Researcher: The target is a fibronectin type III domain-containing protein from Tenacibaculum ovolyticum, or possibly one domain of it: MKKIFYLFIFILSISCSNNSEELTDPKDNGGDSVIITDNSSGSTTCHKPHNLEVQNPTTNSTTCTWGDNNNSQLFNIEYGIRGFTLGNGTRVSAGSRYKEITGLNNSTEYDFYVRANCGGDLYSEWQGPHSFVTN

The starting binder is a 119-residue nanobody: QVKLQESGGGLVQPGGSLRLSCASSVPISSLYPMGWYRQAPGKQRELVAGIASNGGKFYADSVKGRFTISRDDAKNTVFLQMNSLTTEDTAVYYCNADTSDEEGDVPYWGQGTQVTVSS

In silico complex, binder last:
Amino acid sequence: MKKIFYLFIFILSISCSNNSEELTDPKDNGGDSVIITDNSSGSTTCHKPHNLEVQNPTTNSTTCTWGDNNNSQLFNIEYGIRGFTLGNGTRVSAGSRYKEITGLNNSTEYDFYVRANCGGDLYSEWQGPHSFVTN
Amino acid sequence: QVKLQESGGGLVQPGGSLRLSCASSVPISSLYPMGWYRQAPGKQRELVAGIASNGGKFYADSVKGRFTISRDDAKNTVFLQMNSLTTEDTAVYYCNADTSDEEGDVPYWGQGTQVTVSS
Repeated sequence: MKKIFYLFIFILSISCSNNSEELTDPKDNGGDSVIITDNSSGSTTCHKPHNLEVQNPTTNSTTCTWGDNNNSQLFNIEYGIRGFTLGNGTRVSAGSRYKEITGLNNSTEYDFYVRANCGGDLYSEWQGPHSFVTN
Repeated sequence: QVKLQESGGGLVQPGGSLRLSCASSVPISSLYPMGWYRQAPGKQRELVAGIASNGGKFYADSVKGRFTISRDDAKNTVFLQMNSLTTEDTAVYYCNADTSDEEGDVPYWGQGTQVTVSS
């Protein structure tokens, strides 16, 4: 039986202010122009995740992790063979700032992307790709 | 349907230790990754530690070296051993689990257990 219910909450926010649009510059090592306090008058802002990493790869799995500057409890992840076009990979959800991906091929390069879901169909832009290789 | 119940919180002095338990109403082999979050008053809920189905563990930088996550599949329980506690560790600690349902990986949360570090 499926149920798709989660959710929260929100908190938030009302008027608008600016900018969640971040022009991330790769040379900046993870661009942090994100705003951490978001209780003000601006429009609702949904900041994209940061510090994408993988941990504990095996021959057929890995755990993806990331940072989040929103009050989100939900994320989308899309992954695929290295170089895949976003939109054409495998999409999964996470209720945490990490997600275990299984069913991978060994000795294979992959990319993943992640975005926050800030509630009410408000999504951040995708962050990525972040590449990894299985054992 | 899945119920997670935390226990083991309480009042402890700085430098002390506590061990939290998260008991699951279903086999935890079907719940992965599992982890611990905490929320102090006025702050966002933050990841503290997690454990993947392959046994891999990850920790927030603020707790590395002091906290250890572990699991006992036969008892359907995940543990968080917390050593060298400081007042900054005061928070409600929540157990969390995910499922592998592709259409909706809906997280499950426990109700939380209070940890207070105070002299």

Which site are we discussing?

Modeller: It spans target strand residues Gln55, Ser61, Thr63, Thr65, Ser93, Ala94 and Tyr98 to Glu100, and loop residues Asn56, Asp68, Asn69, Asn71, Gln73, Leu74 and Gly95 to Arg97. Every structure and binding outcome here is computed, not measured. Numbering is sequential, with no antibody scheme. Edits are always to the binder, and each variant is compared with the baseline, the best design so far. That is initially the starting nanobody, which has no reliable placement on the target.

Researcher: What happens with Ala52 to Lys in CDR2 and Pro107 to Asn in CDR3?

Modeller: The variant is a poorer predicted binder. It adds a long, positive side chain and frees a backbone that proline restrains, but neither design docks convincingly, so contacts cannot explain the difference.

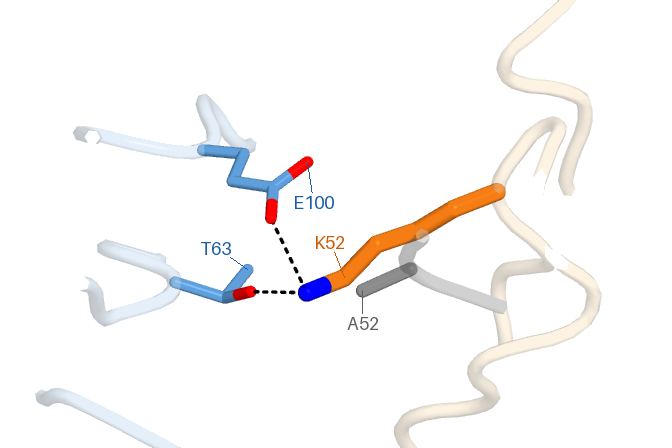
Ala52 to Lys near target Thr63 and Glu100, with the old side chain gray, the new one orange and target residues blue. Only one of the repeated predictions is pictured each time, with dashes for its possible hydrogen bonds; the discussion ignores those that don't recur across predictions.

Researcher: And Ser53 to Leu in CDR2 with Asp105 to Leu in CDR3?

Modeller: This is also a poorer predicted binder. Two polar side chains become hydrophobic, and the placement remains too uncertain to say why that hurts.

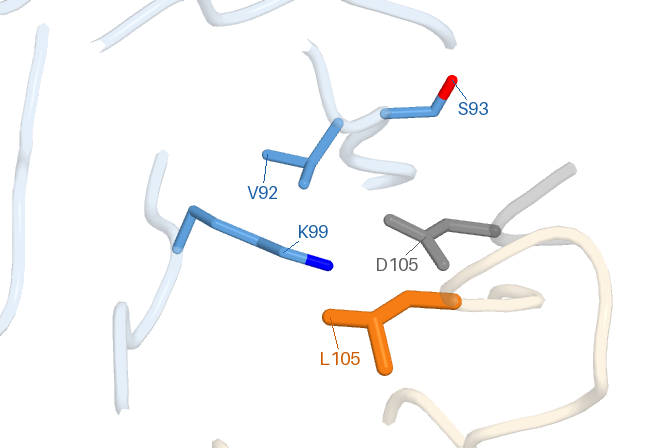
Asp105 to Leu, with target Val92, Ser93 and Lys99.

Researcher: How about Lys57 to Thr in CDR2 and Asp98 to Ala in CDR3?

Modeller: That gives a better predicted binder, and both edits enter the baseline. The nanobody now has a credible pose, in which its Thr57 backbone hydrogen-bonds to target Asn56 and its Ala98 grazes target Gly95. Shorter, uncharged side chains may be easier to accommodate here, though neither edit can be credited alone.

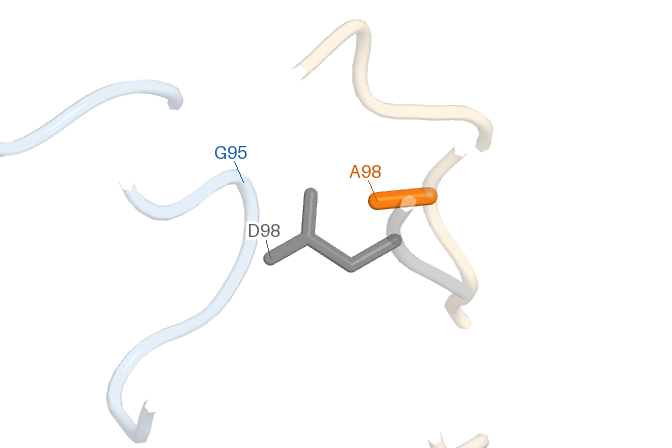
Asp98 to Ala beside target Gly95, with the two designs superimposed.

Researcher: What about Tyr32 to Asp in CDR1 with Asp105 to Ser?

Modeller: The result is a much poorer predicted binder, with no dependable pose. In the baseline, binder Tyr32 only brushes target Lys99, whereas Asp105 forms a salt bridge with it. Asp105 also packs against target Ser93 and Ala94 and hydrogen-bonds with Ser93 and the Gly95 backbone. Serine cannot supply the charge, which plausibly contributes to the loss.

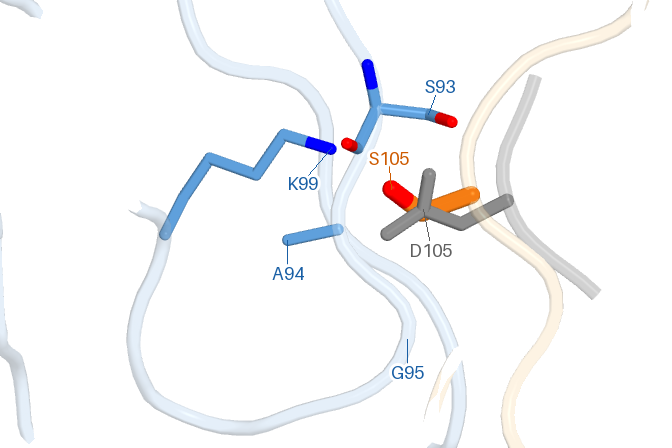
Asp105 to Ser, superimposed on the baseline pose, with target Ser93, Ala94, Gly95 and Lys99.

Researcher: Suppose we take Gly35 to Ala, in CDR1, and Pro107 to Tyr?

Modeller: We get a poorer predicted binder whose placement is uncertain. The backbone of binder Gly35 hydrogen-bonds to target Tyr98 in the baseline, and Pro107 rests against target Leu74 and Gly95. Both replacements are larger, so crowding is possible, as is the loss of a loop shape set by proline.

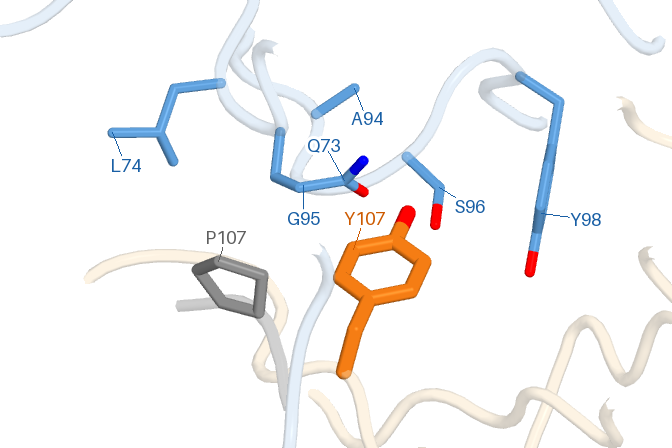
Pro107 to Tyr, with target Gln73, Leu74, Gly95 and their neighbours.

Researcher: What comes of Tyr32 to Glu with Ala52 to Ile?

Modeller: A poorer predicted binder, again without a trustworthy pose. The original contacts are light, binder Tyr32 with target Lys99 and Ala52 with target Thr63 and Glu100, so they explain little. An acid near Lys99 is evidently not enough, and branched isoleucine may fit badly at position 52.

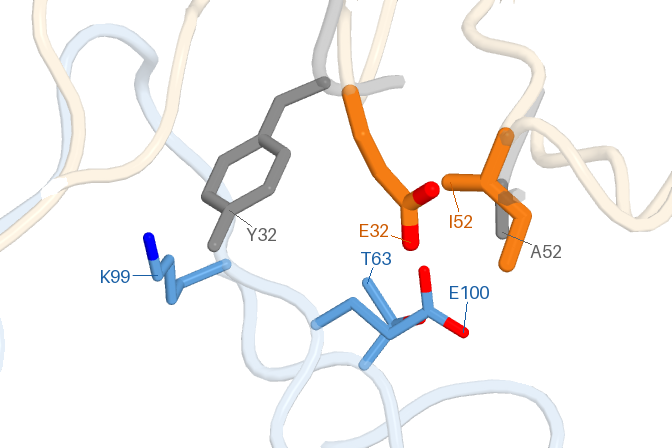
Ala52 to Ile and Tyr32 to Glu, superimposed on the baseline pose, with target Thr63, Lys99 and Glu100.

Researcher: And Tyr32 to Gln with Pro33 to Leu, both in CDR1?

Modeller: This pair makes a poorer predicted binder that no longer settles on the target. In the baseline, binder Pro33 lies against target Tyr98 and hydrogen-bonds to it through the backbone. Leucine may be too bulky there, although losing the Tyr32 ring could also matter.

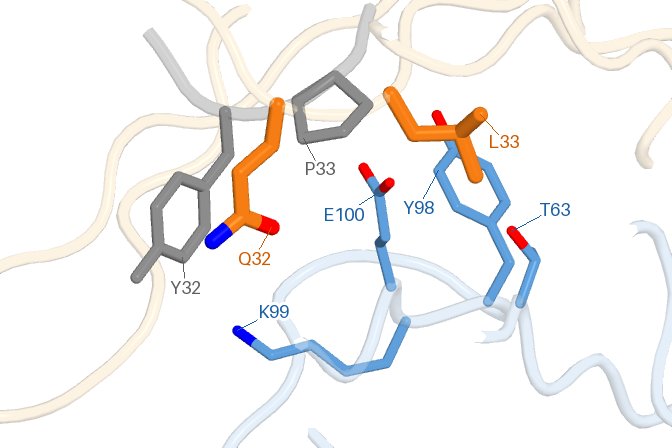
Pro33 to Leu and Tyr32 to Gln, with target Thr63, Tyr98, Lys99 and Glu100.

Researcher: How does Ser53 to Gly fare with Pro107 to Lys?

Modeller: It is a far poorer predicted binder, and the pose becomes unreliable. Binder Ser53 hydrogen-bonds to target Glu100 through both backbone and side chain, and glycine lacks the hydroxyl. Lysine meanwhile puts a flexible, charged chain where proline meets target Leu74 and Gly95. Either could be costly.

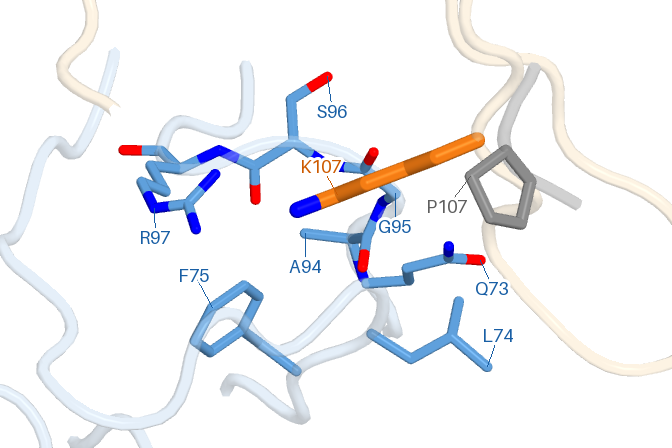
Pro107 to Lys, superimposed on the baseline pose, with target Gln73, Leu74, Gly95 and nearby residues.

Researcher: What about Phe58 to Asn in CDR2 and Gly104 to Asp in CDR3?

Modeller: That variant is a much poorer predicted binder and has no clear placement. Binder Phe58 covers target Gln55, Thr63, Thr65 and Tyr98, a patch that small, polar asparagine probably cannot fill. Gly104 only skims target Ser93, but replacing it could restrict the loop.

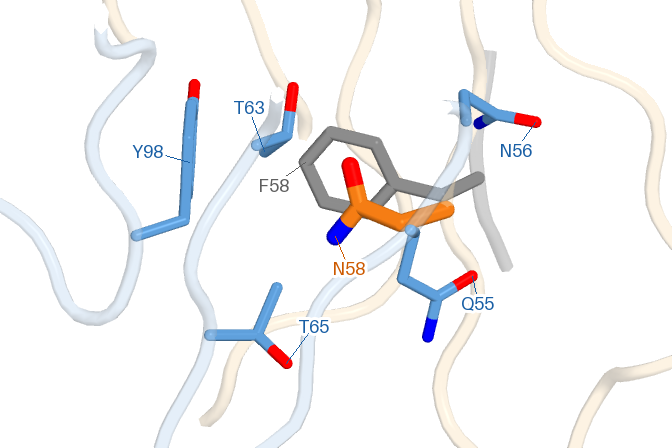
Phe58 to Asn, with target Gln55, Asn56, Thr63, Thr65 and Tyr98.

Researcher: And Pro33 to Ser with Ala98 to Asp?

Modeller: A far poorer predicted binder results, with no convincing pose. Serine removes the ring that lies against target Tyr98, and the other edit restores the starting aspartate beside target Gly95. A charge may be unwelcome in that spot, but the accompanying edit leaves this unproven.

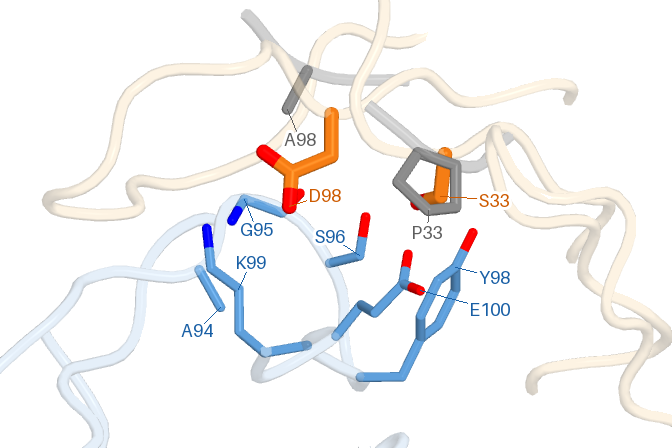
Pro33 to Ser and Ala98 to Asp, superimposed on the baseline pose, with target Gly95, Ser96, Tyr98 and their neighbours.

Researcher: What do Ser53 to Val and Phe58 to Gln do?

Modeller: They make a much poorer predicted binder, whose position is again unresolved. Valine has no hydroxyl to offer target Glu100, and glutamine lacks the flat face that phenylalanine presents to target Tyr98 and its neighbours. Two CDR2 contacts are probably disrupted together.

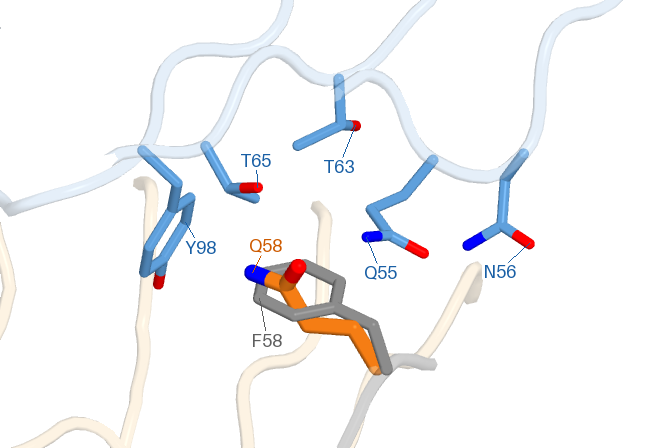
Phe58 to Gln, superimposed on the baseline pose, with target Gln55, Asn56, Thr63, Thr65 and Tyr98.

Researcher: How about Ala52 to Pro with Glu103 to Arg, in CDR3?

Modeller: This is a far better predicted binder, and both edits are carried forward. Where alanine just reaches target Thr63 and Glu100, proline packs against Tyr98 and Glu100. The binder gains backbone hydrogen bonds from Ile51 to target Tyr98 and from Gly56 to target Asn56, while losing the one from Gly35 to Tyr98. Proline may hold CDR2 in a suitable shape. Position 103 has no consistent target contact before or after, though its charge reversal could still contribute.

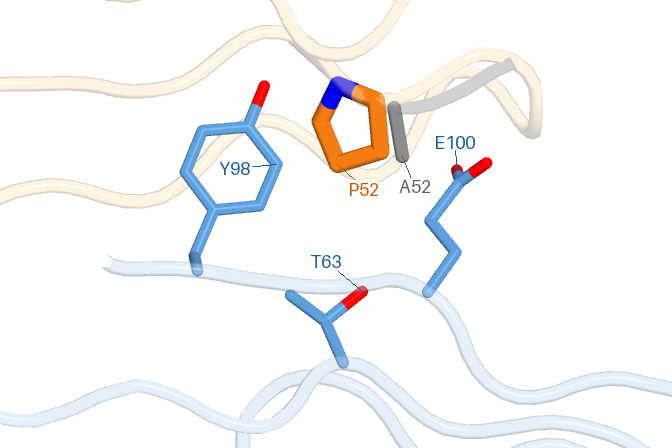
Ala52 to Pro, with target Thr63, Tyr98 and Glu100.

Researcher: And Pro33 to Gly with Met34 to Gln, in CDR1?

Modeller: Here we have a much better predicted binder, which becomes the baseline. Position 33 trades packing on target Tyr98 for a backbone hydrogen bond to target Ser96. Gln34 keeps methionine's backbone bond to Tyr98, and binder Ala98 now sits more fully against target Gly95. Glycine may permit a backbone geometry that proline, leucine and serine disfavor. However, those last two variants had other partner edits and an earlier baseline, and Gln34 may share the credit.

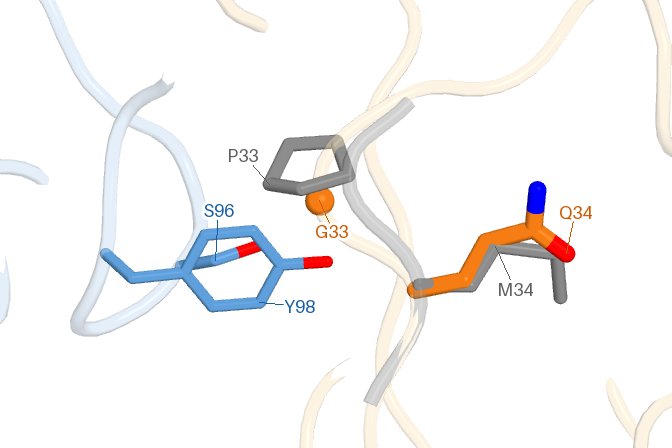
Pro33 to Gly and Met34 to Gln, with target Ser96 and Tyr98.

Researcher: What happens with Thr57 to Gln and Gly104 to Leu?

Modeller: The variant is a poorer predicted binder. Position 57 loses its backbone hydrogen bond to target Asn56 and keeps only a glancing contact, while Leu104 grazes target Ser93 just as glycine does. Binder Arg103 gains packing on target Val92 and a backbone bond with Ser93, and framework Gln44 bonds to the target Asn69 backbone. But binder Phe58 slips off target Thr63, and Ala98 loses its packing on Gly95. The new contacts apparently do not make up for the old.

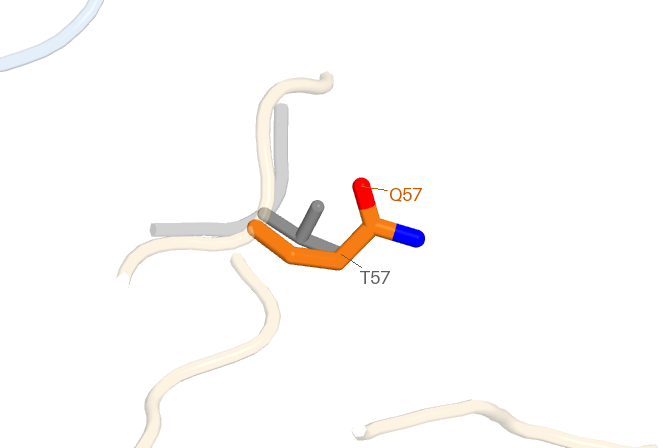
Thr57 to Gln, with no target residue close enough to be drawn.

Researcher: What about Asn54 to Ser in CDR2 with Asp105 to Glu?

Modeller: It is a roughly equivalent predicted binder, so the baseline stays. Ser54 retains the hydrogen bond to target Glu100 without asparagine's packing. Glu105 preserves the salt bridge to target Lys99 and the hydrogen bonds with Ser93 and Gly95, but packs only against Ala94. Binder Ala98 also loses its packing on target Gly95. This suggests the polar interactions matter more here than exact side-chain length.

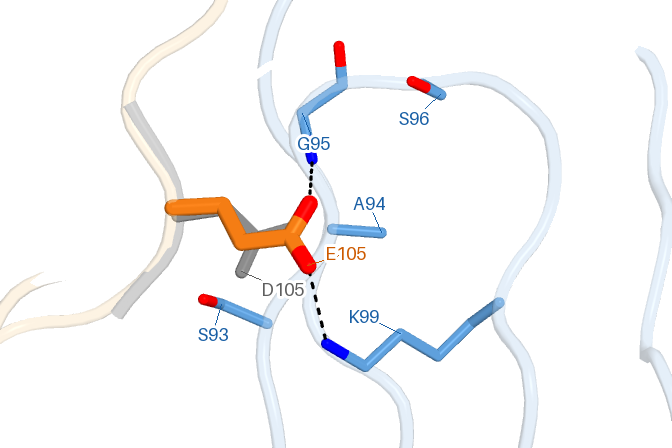
Asp105 to Glu, with target Ser93, Ala94, Gly95, Ser96 and Lys99.

Researcher: And Ile51 to Val with Phe58 to Tyr, both in CDR2?

Modeller: That is a far poorer predicted binder. Val51 keeps the backbone bond to target Tyr98, but Tyr58 packs only against target Gln55 and Thr65, losing Thr63 and Tyr98. Binder Gly33 switches its backbone bond from target Ser96 to Tyr98. The hydrogen bonds from binder Gly56 to target Asn56 and from binder Asn96 to target Ser96 disappear. The added hydroxyl may displace the ring, or the smaller valine may alter the loop's support.

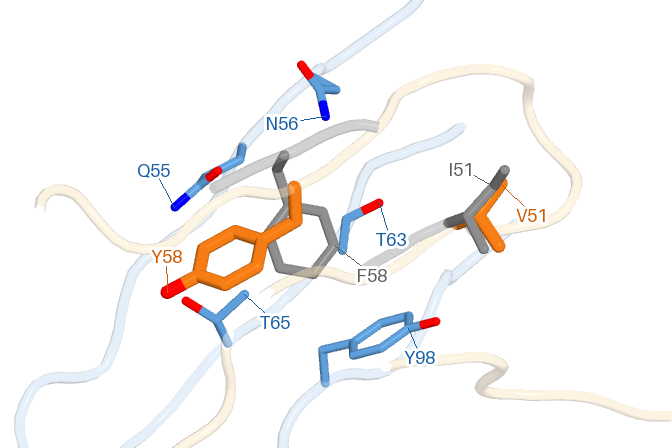
Phe58 to Tyr and Ile51 to Val, with target Gln55, Asn56, Thr63, Thr65 and Tyr98.

Researcher: Which design is best overall?

Modeller: The one combining Pro33 to Gly, Met34 to Gln, Ala52 to Pro, Lys57 to Thr, Asp98 to Ala and Glu103 to Arg. It is a far better predicted binder than the start, with a confidently modelled interface: QVKLQESGGGLVQPGGSLRLSCASSVPISSLYGQGWYRQAPGKQRELVAGIPSNGGTFYADSVKGRFTISRDDAKNTVFLQMNSLTTEDTAVYYCNAATSDERGDVPYWGQGTQVTVSS

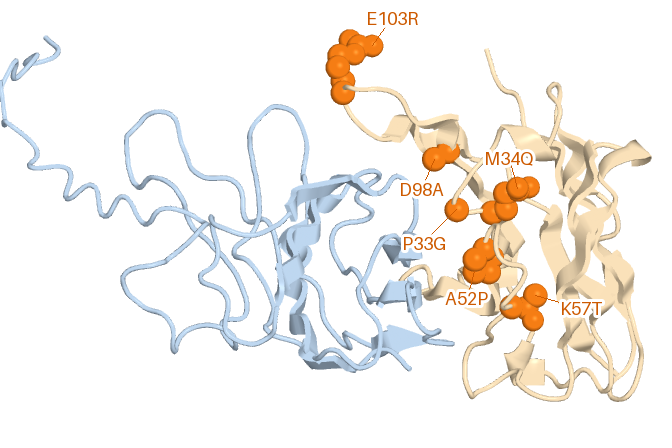
The final complex, with the target pale blue, the binder pale orange and side chains that differ from the start as orange spheres.

Researcher: What does this target want from a binder?

Modeller: The predictions favor backbone hydrogen bonds from binder Gly33 to target Ser96, from Gln34 and Ile51 to target Tyr98, and from Gly56 and Thr57 to target Asn56. In CDR2 they favor compact Pro52 and aromatic Phe58 against target Tyr98, with small hydrogen-bonding side chains at 53 and 54 facing target Glu100.

In CDR3 they favor an acid at 105 for target Lys99, small, neutral Ala98 beside target Gly95, and Pro107 against target Gln73, Leu74 and Gly95. Binder Asn96 adds hydrogen bonds to target Gly95 and Ser96. The framework contributes too, with Tyr37 and Arg45 meeting target Arg97, Gln44 meeting Asn69 and Trp109 meeting Gln73.

They disfavor removing the binder's hydroxyl at 53 or charge at 105, placing long or branched side chains at 52, and replacing Tyr32, Gly104, Pro107 or Phe58, the last even with tyrosine. Because every edit comes with a partner, each single-position preference remains an inference.